User: A tryptophan stands out on a strand at this site on the putative pre-16S rRNA nuclease from Coprothermobacter. What does the surface around it want from a helical, 68-residue minibinder?

Target: MIVAVDFGLKRIGMARSDDSETWAFPHKTLEGNDLETKLIIELKKIGPRVVVLGLPRNMDGTEGEMAVAVRALGQRLEDVGFTVDFWDERLTSRLVSRQDPRSLKKAIKDKGKVDLMSAVLILQEYINARRRTNEPQ

Starting binder: QSLDVFFEKLVNSANIEEIKKSIEVNKEFIKELEKGGGSDESQELLEFFSERLDIGKELAEDKKEKEQ

Computed backbone of the complex, before any changes:
Amino acid sequence: MIVAVDFGLKRIGMARSDDSETWAFPHKTLEGNDLETKLIIELKKIGPRVVVLGLPRNMDGTEGEMAVAVRALGQRLEDVGFTVDFWDERLTSRLVSRQDPRSLKKAIKDKGKVDLMSAVLILQEYINARRRTNEPQ
Amino acid sequence: QSLDVFFEKLVNSANIEEIKKSIEVNKEFIKELEKGGGSDESQELLEFFSERLDIGKELAEDKKEKEQ
């Protein structure tokens, strides 16, 4: 099972795969105080094989403060015992993620729903990329 | 893309309540995208989540039949 995380300072969007690691499902949006603690509790309940963190980048490909925060989160999750991988949101096969990973958040006003569906997008693109490299033709 | 192999795996591995939740979340998100005014970004998102909605409906139908 794979879990994808769309990390934010106010909210965290989570998606989880099915057991065959083929399809991304929305899981939960975490809100309120102590978001990292809530995330770790939720991840321990799920027990994922891999935690995928979406890595936001600026339009010019540089990393800002949010990317630094995501990388620091990744290190803390590894320290707790999770296997972490990063997904550069510009590497998706869909045009939306390739131009500006934040454009999804700009288009929709319901931010909790945006965070949830961003996590779904990250997870499905991660799954699809892995399948293309692992499937013989 | 071929969905026949992936569809068989999904029907056997996914539970019906997760599928139903995914359908409802996708429907709500699609409605928000349609309000967003038809930008190029909105159209790509709409296409992505519409495809997922259609697949989710098929999964729910097959799962329901197998559990009856």

Model: The site runs from that residue, Trp23, along Phe25 and Pro26 to nearby loops and helices. Every structure and outcome here is a computational prediction, not a measurement. Each step makes substitutions in the template, meaning the best binder so far, and is judged against it.

User: What does Phe48 to Trp do in helix 3?

Model: The calculation disfavors it. Phenylalanine rests against the target's Arg94, Leu121 and Gln124, whereas the tryptophan variant cannot be placed reliably. The larger ring may not fit there.

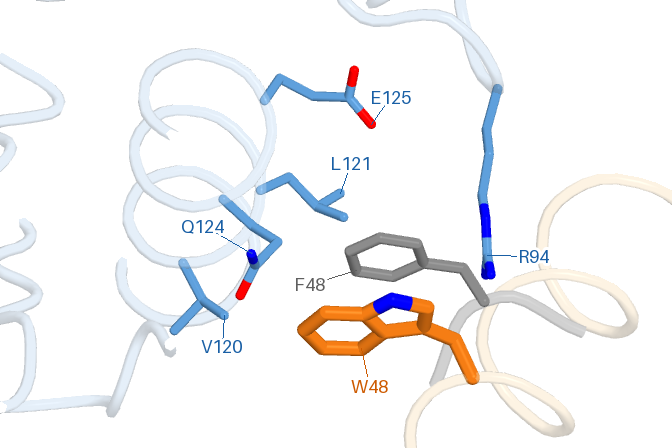
Phe48 to Trp, with the old side chain gray, the new one orange, and target residues including Arg94, Leu121 and Gln124 blue. Throughout, dashed lines are the polar contacts of just the one model drawn; some don't hold up in repeat predictions, and the text doesn't count them.

User: And Glu32 to Gly, in helix 2?

Model: It is also disfavored. Glutamate lies against the target's Ile108, and without it the binding mode is uncertain. Glycine removes the side chain and may loosen the helix too.

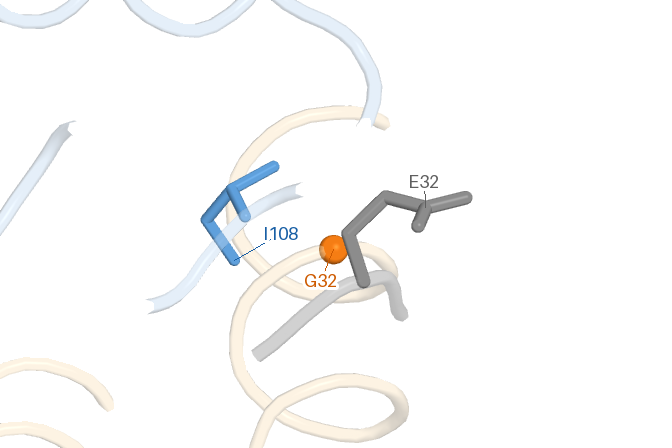
Glu32 to Gly, overlaid on the template's pose beside target Ile108.

User: What about Ile19 to Ala with Glu44 to Leu?

Model: The pair is disfavored. Ile19 in helix 2 only grazes the target's Phe25, while Glu44 in helix 3 meets its Leu95. No dependable complex emerges, and either substitution could be responsible.

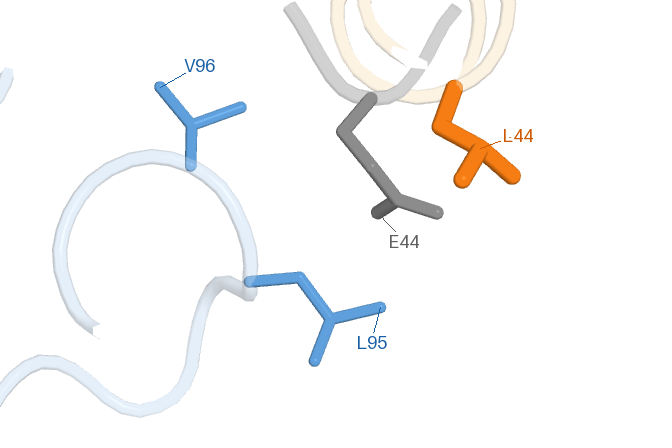
Glu44 to Leu, overlaid on the template's pose near target Leu95 and Val96.

User: Glu32 to Ala together with Phe48 to Leu?

Model: The calculation disfavors this step, leaving the binder's position unclear. Both side chains shrink, which plausibly thins the packing against the target's Ile108 and around its Leu121.

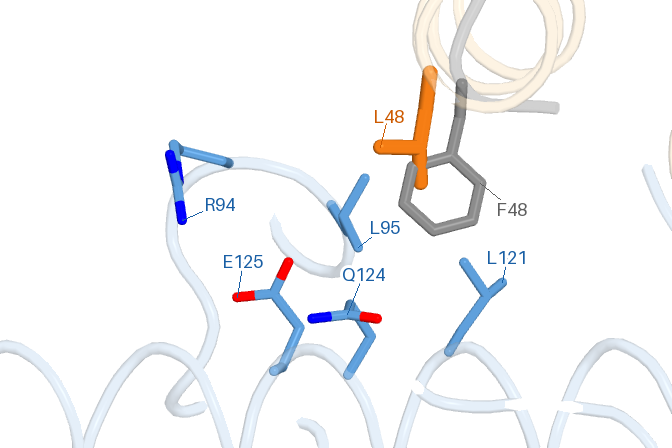
Phe48 to Leu near target Arg94, Leu121 and Gln124.

User: How do Ser13 to Asn and Arg52 to Tyr fare?

Model: They are disfavored. Ser13 in helix 1 hydrogen-bonds to the target's Asp18. Arg52 in helix 3 lies on the target's Trp23 and hydrogen-bonds to its Gln124 and Ala24 backbone. The variant has no trustworthy placement, perhaps because both polar attachments are disturbed.

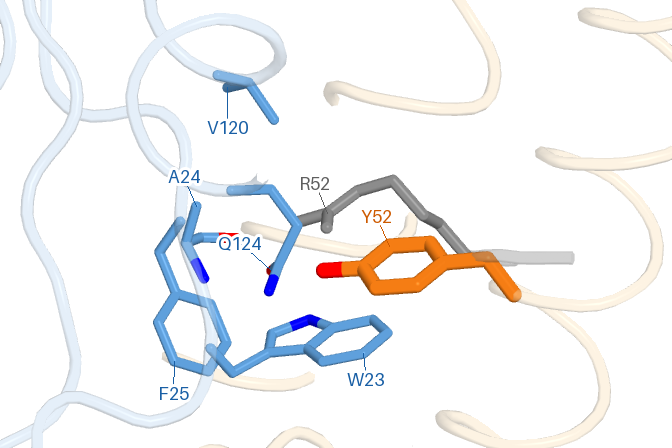
Arg52 to Tyr, overlaid on the template's pose near target Trp23, Ala24 and Gln124.

User: And Arg52 to Met alone?

Model: That is disfavored as well, with no settled binding mode. Methionine keeps a long, flexible chain but cannot donate hydrogen bonds, suggesting that packing against the target's Trp23 is only part of arginine's job.

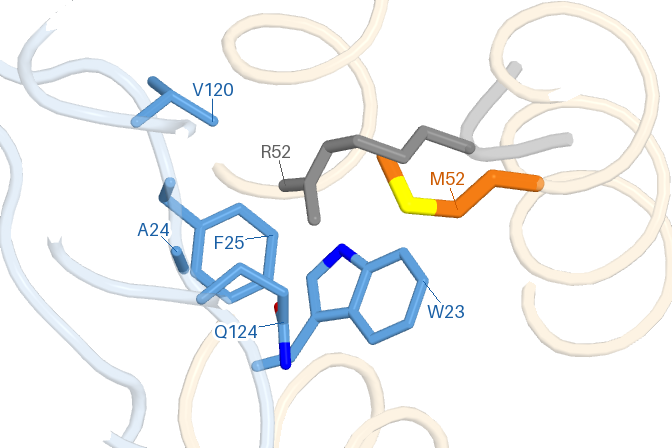
Arg52 to Met, overlaid on the template's pose near target Trp23, Ala24 and Gln124.

User: What of Ser13 to Lys plus Leu33 to Arg?

Model: The calculation disfavors them. Leu33 in helix 2 hardly reaches the target's Ile108, while Ser13 bonds to its Asp18. Lysine might seem a natural partner for that aspartate, but the modelled complex is too uncertain to show a pairing.

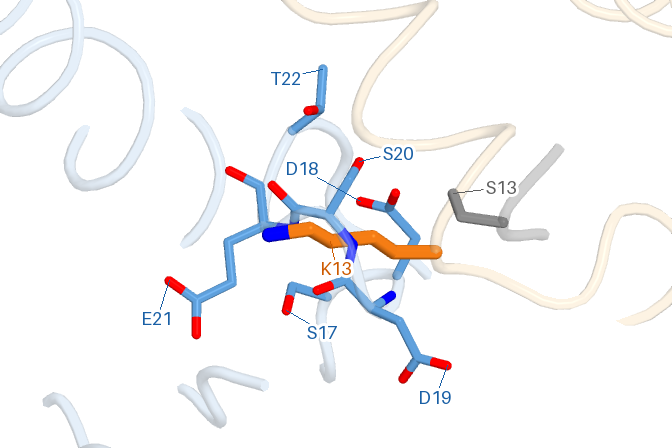
Ser13 to Lys, overlaid on the template's pose near target Asp18 and Asp19.

User: What happens with Glu28 to Trp, in helix 2?

Model: It is favored by the calculation and enters the template. Glutamate forms a salt bridge with the target's Lys113. Tryptophan keeps touching that lysine and spreads over its neighbors Ile108, Asp110 and Val114, so broad packing apparently outweighs the charge pair. Elsewhere, binder Glu41 gains contact with target Arg94, and binder Leu45 leaves target Leu104.

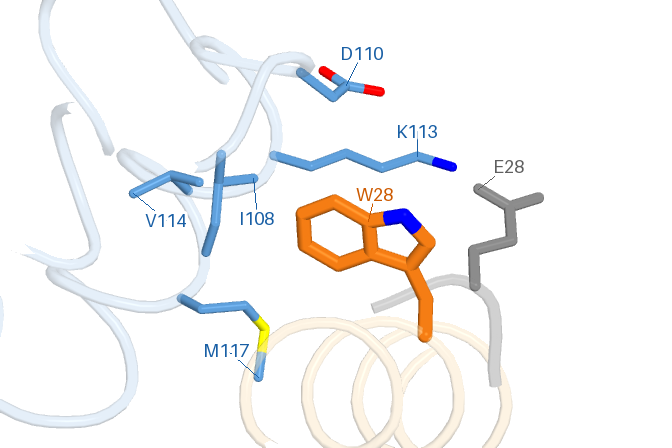
Glu28 to Trp among target Ile108, Asp110, Lys113 and Val114.

User: Lys9 to Phe, in helix 1?

Model: It is strongly disfavored. Lysine merely brushes the target's Ser20, yet the phenylalanine variant cannot be positioned with confidence. That light contact does not explain so large a setback.

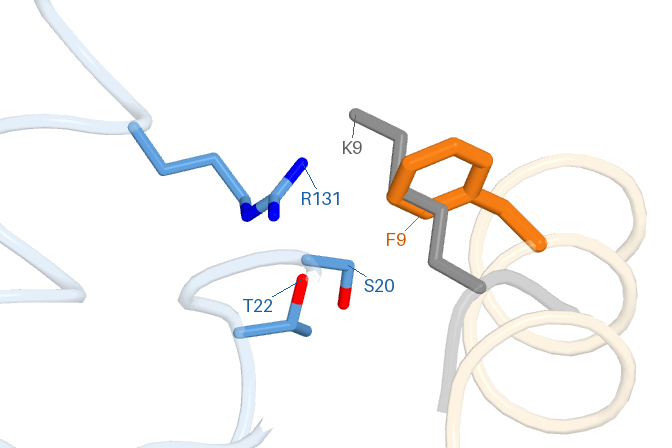
Lys9 to Phe near target Ser20, Thr22 and Arg131.

User: How about Lys21 to Phe and Gly36 to Leu, both in helix 2?

Model: The calculation favors the pair, and both carry forward. Position 21 trades a hydrogen bond to the target's His27 backbone for packing against its Pro26 and Leu116. Gly36 has no consistent partner, but leucine reaches the target's Leu104, Ala107 and Ile108. Both cover nonpolar surface, so either or both may account for the gain.

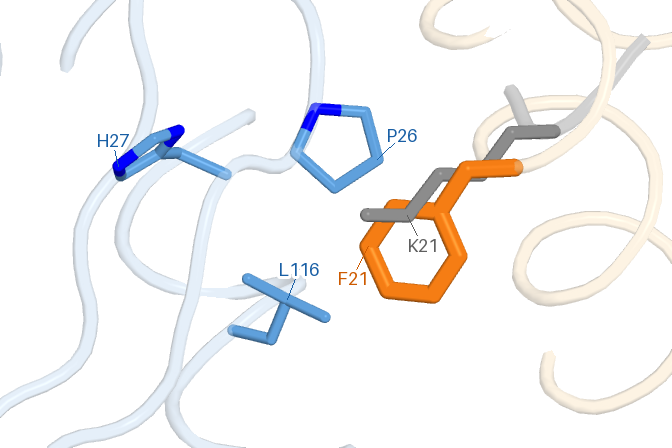
Lys21 to Phe beside target Pro26, His27 and Leu116.

User: Then Phe21 to Thr with Glu41 to Tyr?

Model: This step is disfavored. Threonine scarcely reaches the target's Pro26 and loses its Leu116. In helix 3, tyrosine meets target Leu104 but gives up glutamate's salt bridge to target Arg94. Either loss could matter.

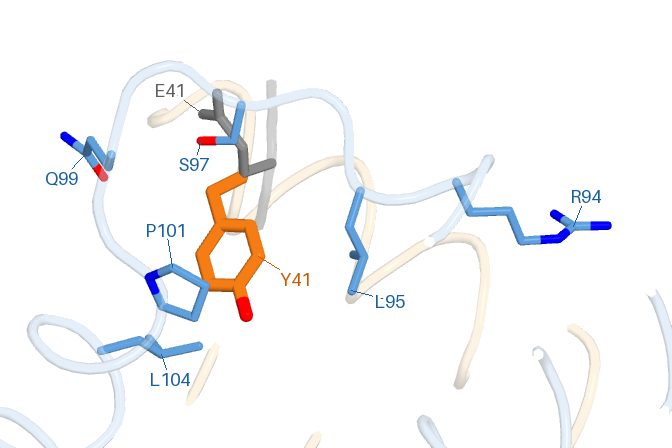
Glu41 to Tyr near target Arg94 and Leu104.

User: Ser22 to Ala, in helix 2?

Model: The calculation is about indifferent, so the template keeps serine. Both small side chains sit against the target's Phe25 and Pro26, which suggests the hydroxyl contributes little.

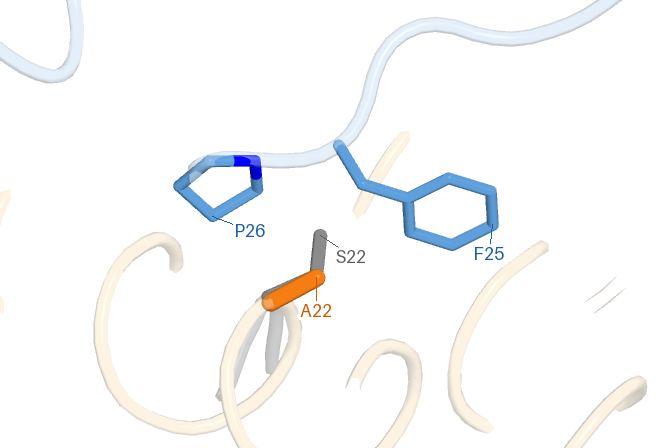
Ser22 to Ala beside target Phe25 and Pro26.

User: And Ser22 to Lys combined with Arg52 to Met?

Model: They are heavily disfavored, and no reliable arrangement appears. Methionine again removes arginine's hydrogen-bonding group, while lysine may crowd the target's Phe25 and Pro26. The template has changed since methionine alone, so lysine's share is unclear.

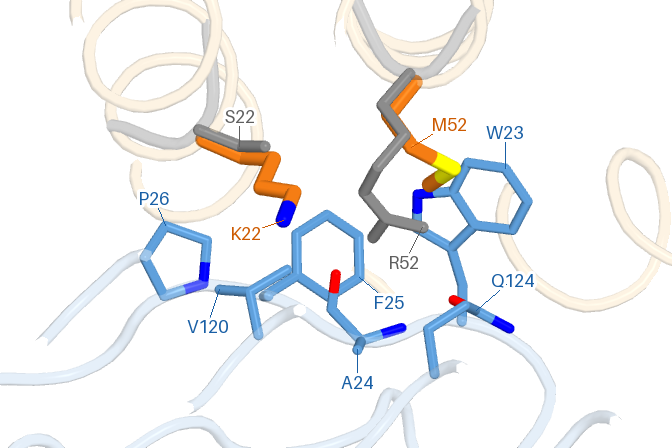
Ser22 to Lys and Arg52 to Met, overlaid on the template's pose near target Trp23, Phe25, Pro26 and Gln124.

User: What do Leu36 to Met and Phe48 to Tyr do?

Model: The calculation strongly disfavors them. Leu36 covers the target's Leu104, Ala107 and Ile108, and Phe48 its Leu121 and Gln124, but the variant's contacts are uncertain. Tyrosine's hydroxyl may be hard to accommodate, or flexible methionine may pack less well.

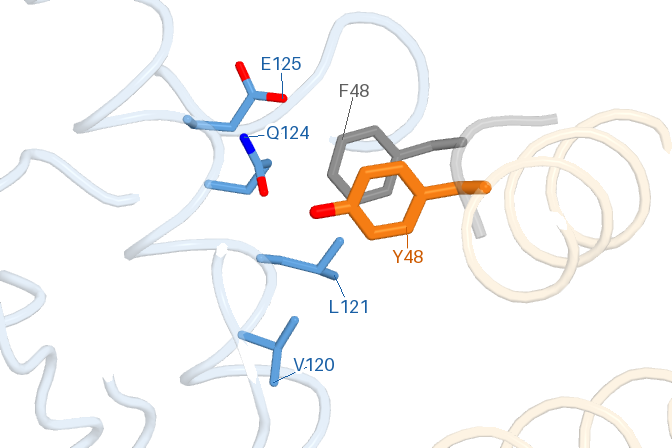
Phe48 to Tyr near target Val120, Leu121 and Gln124.

User: Phe48 to Ile with Arg52 to Leu?

Model: These are disfavored by a wide margin, with no convincing placement. The original residues sit a helical turn apart and both touch the target's Gln124. Losing an aromatic face and the hydrogen bonds together probably undermines helix 3's hold.

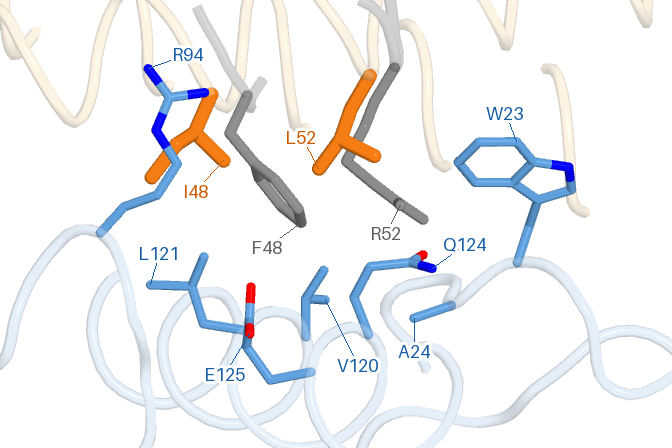
Phe48 to Ile and Arg52 to Leu near target Trp23, Leu121 and Gln124.

User: What about Leu10 to Val and Val25 to Leu?

Model: The pair is favored and joins the template. In helix 1, Val10 keeps the target's Trp23 and Phe25 while exchanging its Asp18 for Thr22. In helix 2, the longer Leu25 keeps the target's Pro26 and Met117 and adds its Lys113 and Leu116. Binder Leu59 now reaches target Trp23, although binder Ser13 and Phe21 stop packing against target Asp18 and Leu116, respectively. Redistributing bulk may seat the helices better.

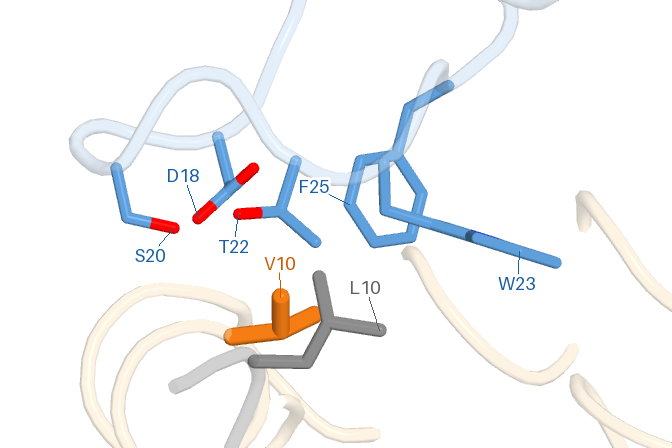
Leu10 to Val near target Asp18, Thr22, Trp23 and Phe25.

User: And Ala14 to Val with Glu44 to Leu?

Model: The calculation favors them, and both are kept. In the loop after helix 1, valine retains alanine's contact with the target's Phe25 and adds its Asp18. Glu44 has no stable contact in this template, and leucine just skims target Leu91. Binder Ser13 gains a hydrogen bond to the target's Asp19 backbone, binder Phe21 regains target Leu116, and binder Glu18 leaves target Phe25. The contacts hint at valine filling a gap, but neither substitution is tested alone.

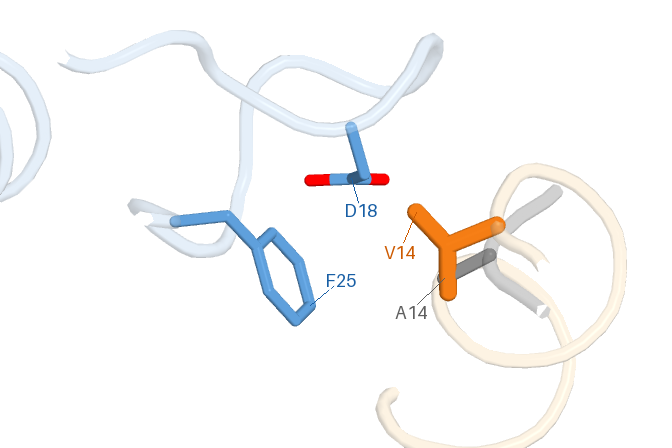
Ala14 to Val beside target Asp18 and Phe25.

User: Which design comes out best overall?

Model: This latest template, which the calculation favors far above the start: QSLDVFFEKVVNSVNIEEIKFSIELNKWFIKELEKLGGSDESQLLLEFFSERLDIGKELAEDKKEKEQ

It carries Val10, Val14, Phe21, Leu25, Trp28, Leu36 and Leu44, and its interface is predicted with confidence.

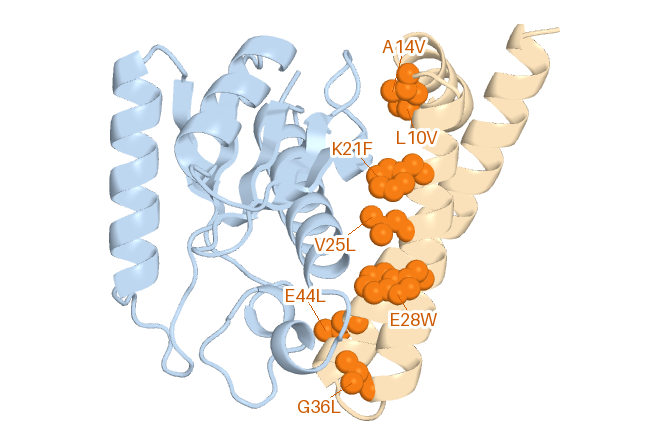
The whole final complex, with the target pale blue, the binder pale orange and side chains that differ from the start as orange spheres.

User: So what does this target want from a binder?

Model: The predictions favor a broad nonpolar face on helix 2. Trp28, the only substitution favored on its own, covers the target from Ile108 to Val114. Phe21 and Leu25 meet the target's Pro26 and Leu116, and Leu36 its Leu104 patch. Small serine or alanine suits binder position 22. Along the target's strand, the favored design sets compact valines at positions 10 and 14 against Phe25, with Ser13 bonding to the adjoining acidic loop.

On helix 3, the predictions favor keeping Phe48 against target Leu121, and Arg52 lying on target Trp23 while hydrogen-bonding to both strand and helix. Every variant that replaces either is disfavored. They also argue against glycine at binder position 32 and phenylalanine at position 9, so added bulk appears useful only where the target offers a surface that fits it.